Side-chain swaps in a minibinder against ribose 5-phosphate isomerase B

The target was bacterial ribose 5-phosphate isomerase B: MTTTRKGPRIILAADHGGVALKADLLRFLSGKGYAVRDLGTGTLAPVDYPDYGFAAAAAMRRGEAERAILICKSGIGMAIAANKARGVRAALVSTVPDAELSRRHNDANVLVLGANDISPRRARSIVGKWLATPFDGGRHRRRVEKIRRFEKSHWKE

The starting minibinder was: DDDGEFDLSPEGRRYIIRLWQRLYRQARRLRRRAAREGGDEEDIRELDEAMRKLRRNIRDLRRQ

Predicted complex (target, then binder):
Amino acid sequence: MTTTRKGPRIILAADHGGVALKADLLRFLSGKGYAVRDLGTGTLAPVDYPDYGFAAAAAMRRGEAERAILICKSGIGMAIAANKARGVRAALVSTVPDAELSRRHNDANVLVLGANDISPRRARSIVGKWLATPFDGGRHRRRVEKIRRFEKSHWKE
Amino acid sequence: DDDGEFDLSPEGRRYIIRLWQRLYRQARRLRRRAAREGGDEEDIRELDEAMRKLRRNIRDLRRQ
């Protein structure tokens, strides 16, 4: 059986500050064969970034995607919002090595980018590396499991 | 050599340039509306920044 799509299913979402970068990444990822779902926003009219972070997290919790890429101006607010959702491990990164590390050590399932500080070309490099890097497991799994247990016991009842 | 690994195809570049040009025109319309209607000064400044970034991004992509 031939493969009909590449890798994990991906959600893209951004507030108005990230729309241009999101469009570039959508084209890049689709051109590479990834299944990508764009949750918006699609215009420069102001929106509230938590709505998009929460929508992406909800879709992941329903099993509709294994990865999400979220974009706002600095990335900081989007990372804060996304990490409130149980099961999300959002990494705000601006470099290729940090994208790799977030996967190898932290099993990050959400990547957050700040459009103000990252050119489209660098964002493609970051995203490409992030998607290609497996989780290392081992002692890193034990540490991630502590986060999961904390969420189950203390967060979002 | 991974030169071009993260580049858009020629067709992708043209598509994104056209899309970014549409976003630029939208930003200009939103900015004009906000100016007419007494919109938030910070929102107007952010639209101006977005327009500058879009012009820069288009220029840079054309040179690739």

Every structure and binding outcome described here was predicted by computation, not measured.

According to the structural model, Q26Y sharply decreased binding relative to the starting design. Q26, in the binder's first helix, had rested against target T43 and hydrogen-bonded to the backbone of target L44. The variant could not be placed on the target with confidence, so its contacts are unknown. A rigid aromatic ring may be unable to fit against this loop as a slender glutamine did.

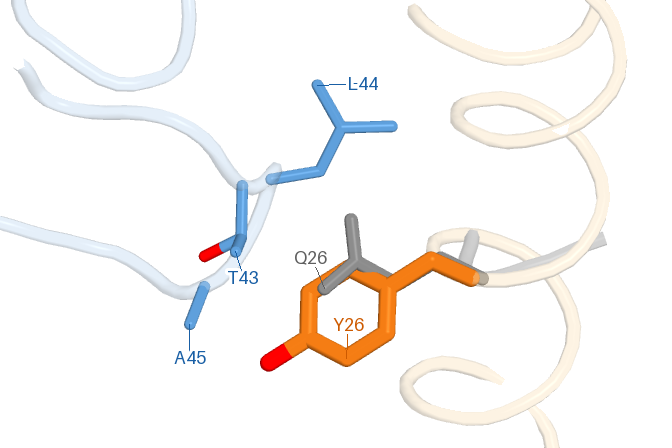
Q26Y overlaid on the earlier design's pose near target T43, L44 and A45, with the old side chain in gray, the new one in orange and target residues in blue. In every panel, a dashed line is a polar contact in that particular model; the text counts only contacts that most of the models share.

Against the starting design, I16P was predicted to make a far poorer binder. I16, also in the first helix, had lain against target A23, D24 and R27, and again no reliable pose emerged for the variant. Proline lacks the amide hydrogen that a helix needs, so the swap probably distorted the helix as well as removing a well-placed hydrophobic side chain.

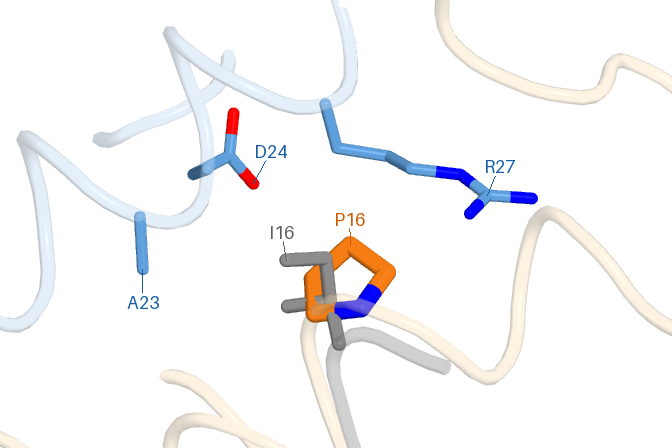
I16P overlaid on the earlier design's pose near target A23, D24 and R27.

With Y15K, the predicted affinity went down. The tyrosine in the first helix had packed against target R27. Lysine still touched that arginine, but brought a positive charge up to another one. Repulsion and the loss of the ring could both have contributed.

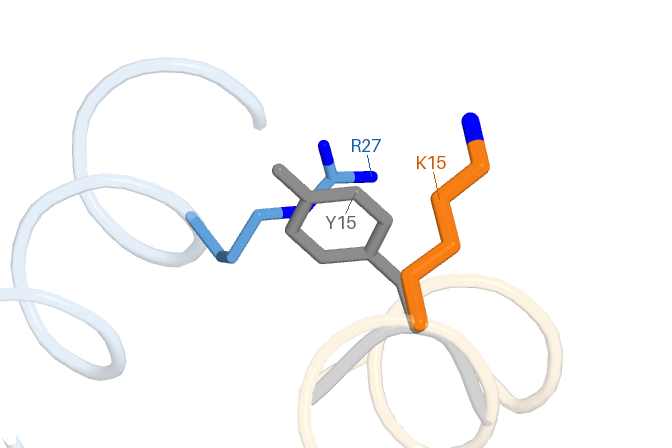
Y15K beside target R27.

L54F was expected to weaken binding. From the second helix, L54 had only grazed target A20 and L44. Phenylalanine packed against both, and binder Q26 picked up contact with L44 too. These gains do not explain the result, though the larger ring may have strained the fit between the binder's helices.

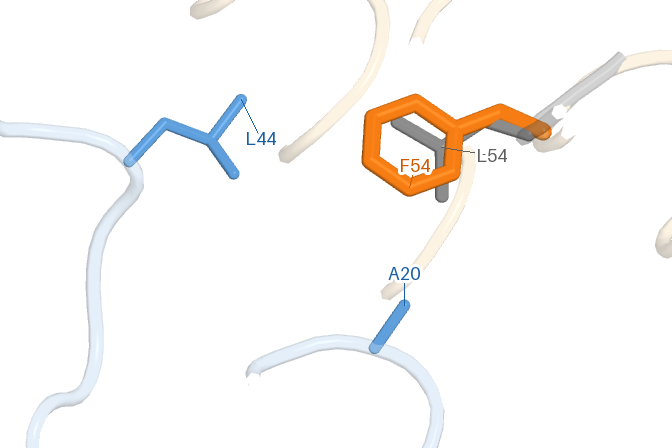
L54F beside target A20 and L44.

Relative to the starting design, Q64E made the modelled interaction stronger. The glutamine at the binder's C-terminus had hardly reached target R121 and R124, whereas glutamate formed a salt bridge with R124. Binder Q26 also gained packing against target L44. Since the two side chains are almost the same shape, the negative charge beside an arginine pair was the likely benefit. This variant became the current lead.

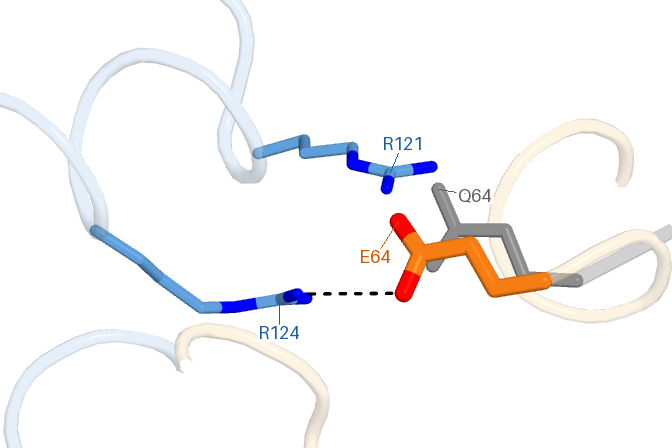
Q64E beside target R121 and R124.

Q26E had no appreciable effect on predicted binding and was not kept. Glutamate preserved both the hydrogen bond to the backbone of target L44 and the packing on that residue, although it lost touch with target T43, and binder L30 came away from L44. Unlike tyrosine, it has glutamine's size and can accept a hydrogen bond in the same place, which probably made it tolerable.

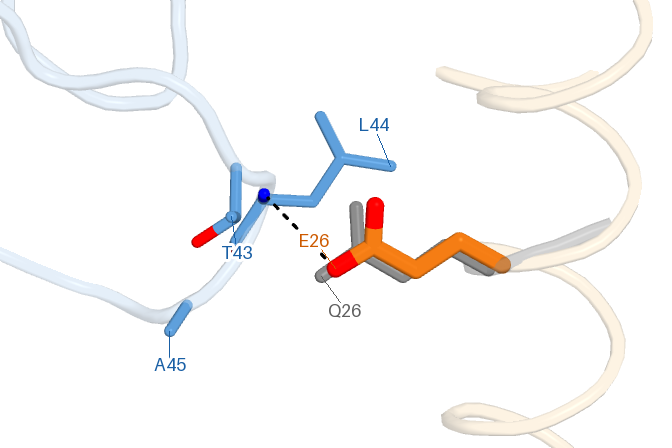
Q26E beside target T43, L44 and A45.

In the model, A35L left binding essentially unaffected, and the current lead stood. Neither alanine nor leucine at this position in the first helix made a lasting contact with the target, so the added hydrophobic bulk apparently had nothing there to work against.

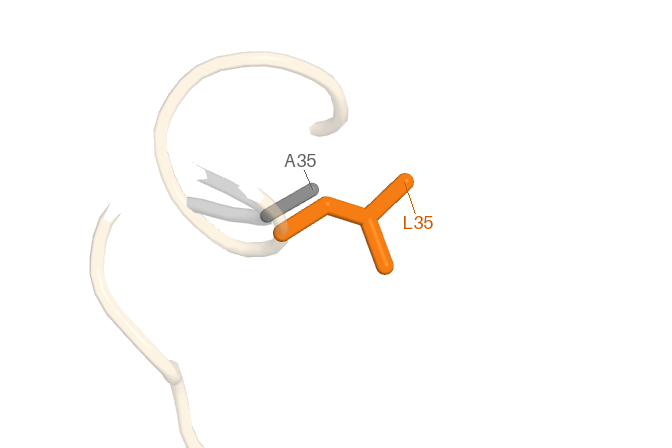
A35L, with no target residue close enough to be drawn.

Against the current lead, Y15Q was predicted to give a poorer binder. Glutamine still lay against target R27, and binder E64 even gained a salt bridge to target R121. Because a neutral replacement failed as lysine had, charge repulsion could not be the whole story at position 15. More likely the tyrosine ring itself mattered, offering the arginine a broad, flat face that neither flexible side chain could supply.

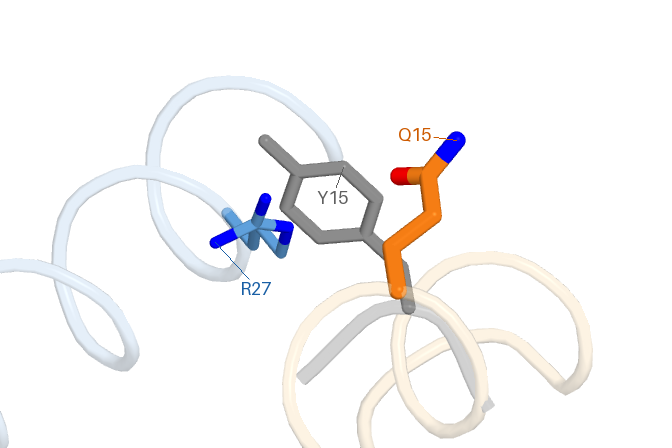
Y15Q beside target R27.

With G12D, the predicted affinity went up. Glycine in the first helix had scarcely touched target R27, while aspartate packed against it and formed a salt bridge. Binder L8, Y15 and I16 already surrounded this arginine, and the swap plausibly helped by giving its charge a partner. G12D was carried forward with Q64E as the current lead.

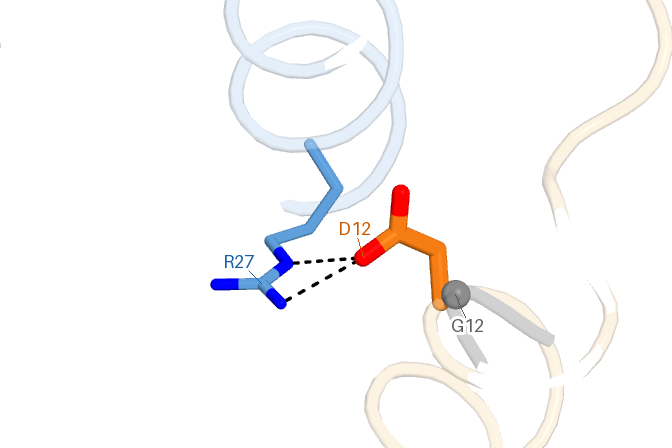
G12D beside target R27.

Q26E, now made in this new background, was expected to leave binding about as it was. Both glutamine and glutamate packed on target L44 and hydrogen-bonded to its backbone. This time glutamate added a contact with target T43, where earlier it had lost one, suggesting that this contact counted for little. Q26 stayed.

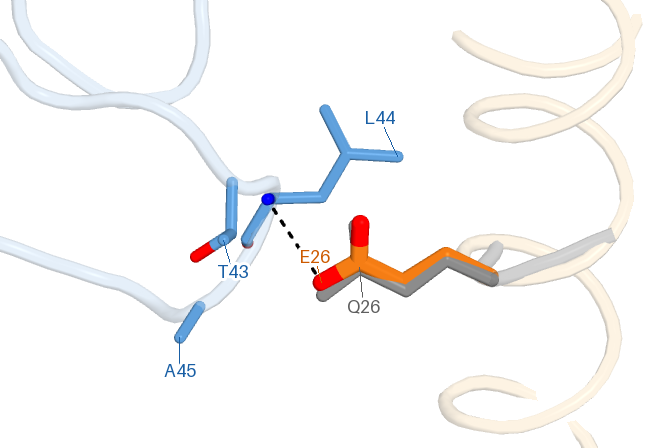
Q26E in the G12D/Q64E background, beside target T43, L44 and A45.

Relative to the current lead, L23V made the computed interaction much weaker. L23, in the middle of the first helix, had spanned a hydrophobic patch formed by target V19, A20 and L44. Valine retained only L44. It is just as nonpolar in character but one carbon shorter, so reach seemed to be what was missing.

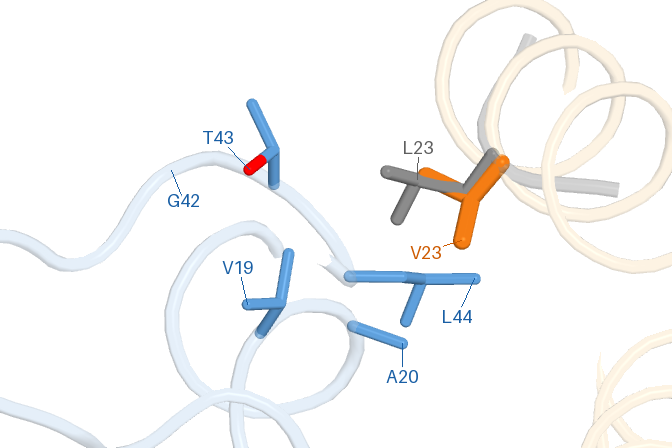
L23V beside target V19, A20 and L44 and the neighboring G42 and T43.

W20Y was unfavorable for predicted binding. The tryptophan in the first helix had hydrogen-bonded to the backbone of target A20 while packing on A20, D24 and P120. Tyrosine engaged only D24, through packing and a new hydrogen bond. The binder's N-terminal loop also rearranged its contacts: F6 lost its packing and backbone hydrogen bond to target R124, and D7 traded its salt bridge with target R121 for a backbone hydrogen bond to target K32. Binder E64 gained some packing on R121. The larger indole apparently bridged two target helices in a way that a single ring could not.

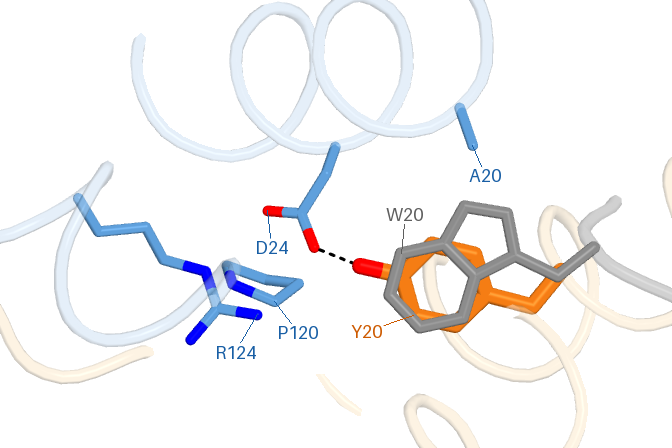
W20Y beside target A20, D24, P120 and R124.

According to the model, L23S decreased binding. Serine lost the leucine's contacts with target V19 and A20 and only brushed L44. The neighbors suffered too, with binder L19 leaving target A23 and binder Q26 losing both its packing and its hydrogen bond to L44. A short, polar side chain presumably left the hydrophobic patch uncovered and loosened this stretch of helix from the target.

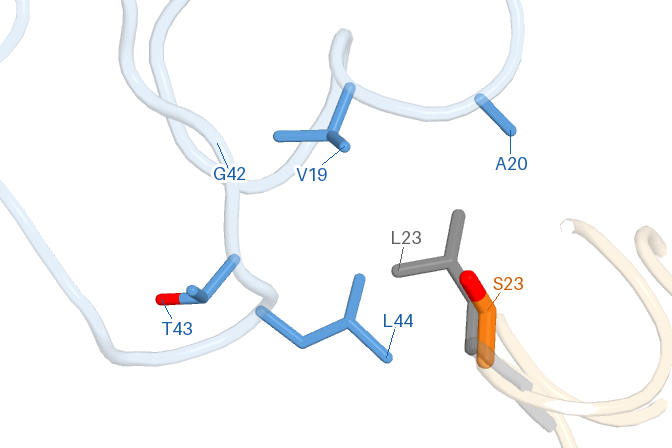
L23S beside target V19, A20 and L44 and the neighboring G42 and T43.

Against the current lead, E46D was predicted to leave the binder much the same, and it was not adopted. Either acid at this position in the second helix formed a salt bridge with target K73. The long, flexible lysine could probably make up the difference in length.

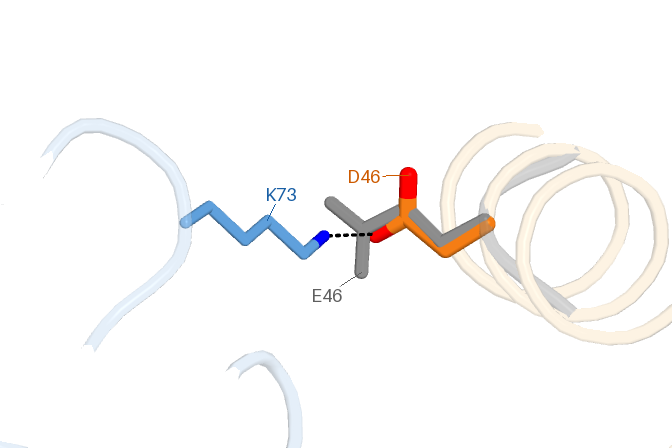
E46D beside target K73.

With E64I, the predicted affinity fell. The salt bridge to target R124 disappeared, and isoleucine found no stable contact in its place. A hydrophobic side chain seemed to have little to offer this charged part of the target.

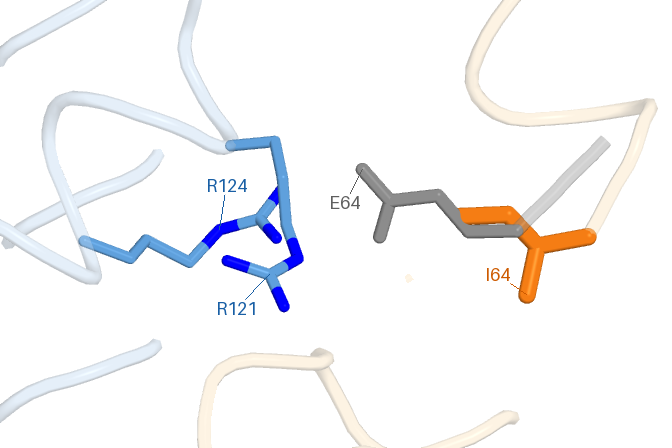
E64I beside target R121 and R124.

E64Y was expected to weaken binding. Tyrosine gave up the salt bridge to target R124 and made only a glancing contact with R121. An aromatic ring can lie against arginine, as binder Y15 did, but it did not settle that way at the chain's end. Glutamate had now outperformed glutamine, isoleucine and tyrosine, which pointed to charge as the useful property here.

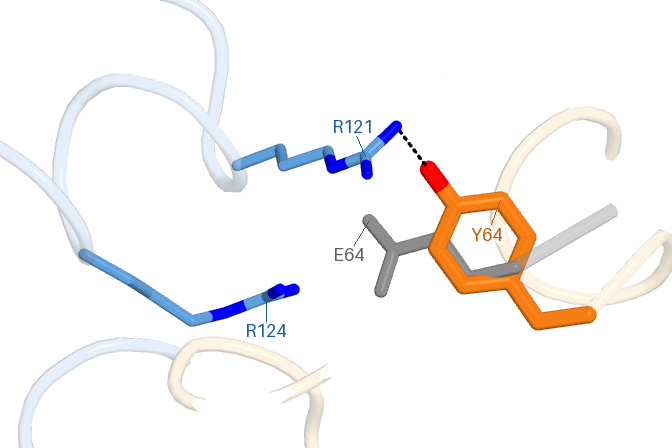
E64Y beside target R121 and R124.

Relative to the current lead, L23A made the modelled interaction weaker. Alanine lost target V19 and A20 and barely reached L44, and binder Q26 again lost its hydrogen bond and packing there. As alanine is nonpolar and suits a helix, lost reach was the simplest explanation common to all three replacements of L23. The contacts do not explain why valine fared worst, though its branching next to the backbone is awkward in a helix.

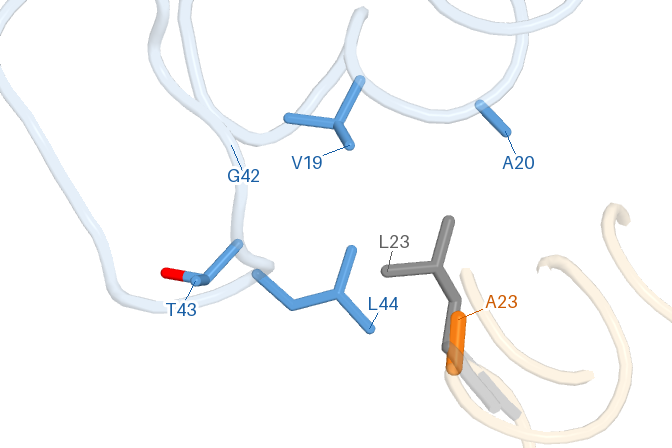
L23A beside target V19, A20 and L44 and the neighboring G42 and T43.

The best design overall was G12D/Q64E, which was predicted to bind far better than the starting design and had a confidently modelled interface. Its sequence was: DDDGEFDLSPEDRRYIIRLWQRLYRQARRLRRRAAREGGDEEDIRELDEAMRKLRRNIRDLRRE

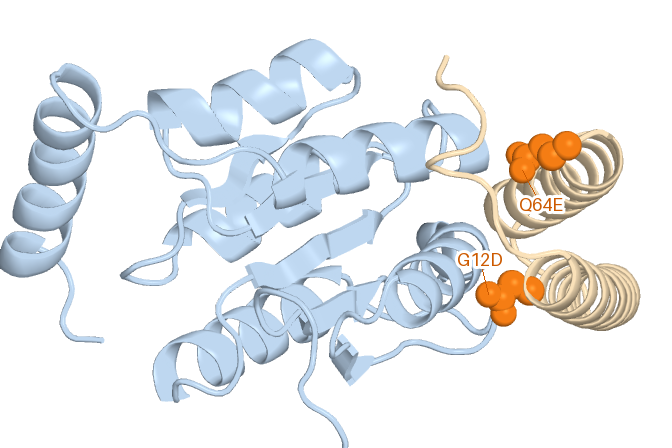
The whole final complex, with the target in pale blue, the binder in pale orange and the side chains that differ from the start as orange spheres.

For this target, the predictions favor a first helix that presents large hydrophobic side chains, with acids nearby to meet the target's arginines. The central positions were binder L23, long enough to cover target V19, A20 and L44, and binder W20, spanning target A20, D24 and P120. Binder I16 sat against target A23, D24 and R27, although only proline was tried in its place. Target R27 was best served by an aromatic ring at binder position 15 and an aspartate at 12, and target R124 by a glutamate at 64.

Glutamine or glutamate at binder position 26 suited the backbone of target L44, and either acid at 46 paired with target K73. Binder E5, F6, D7, L8, L19, L30, K53 and N57 also contacted the target but were never varied, so their importance is untested. The predictions argue against shrinking positions 20 or 23, proline at 16, aromatic bulk at 26 or 54, lysine or glutamine at 15, and an uncharged side chain at 64.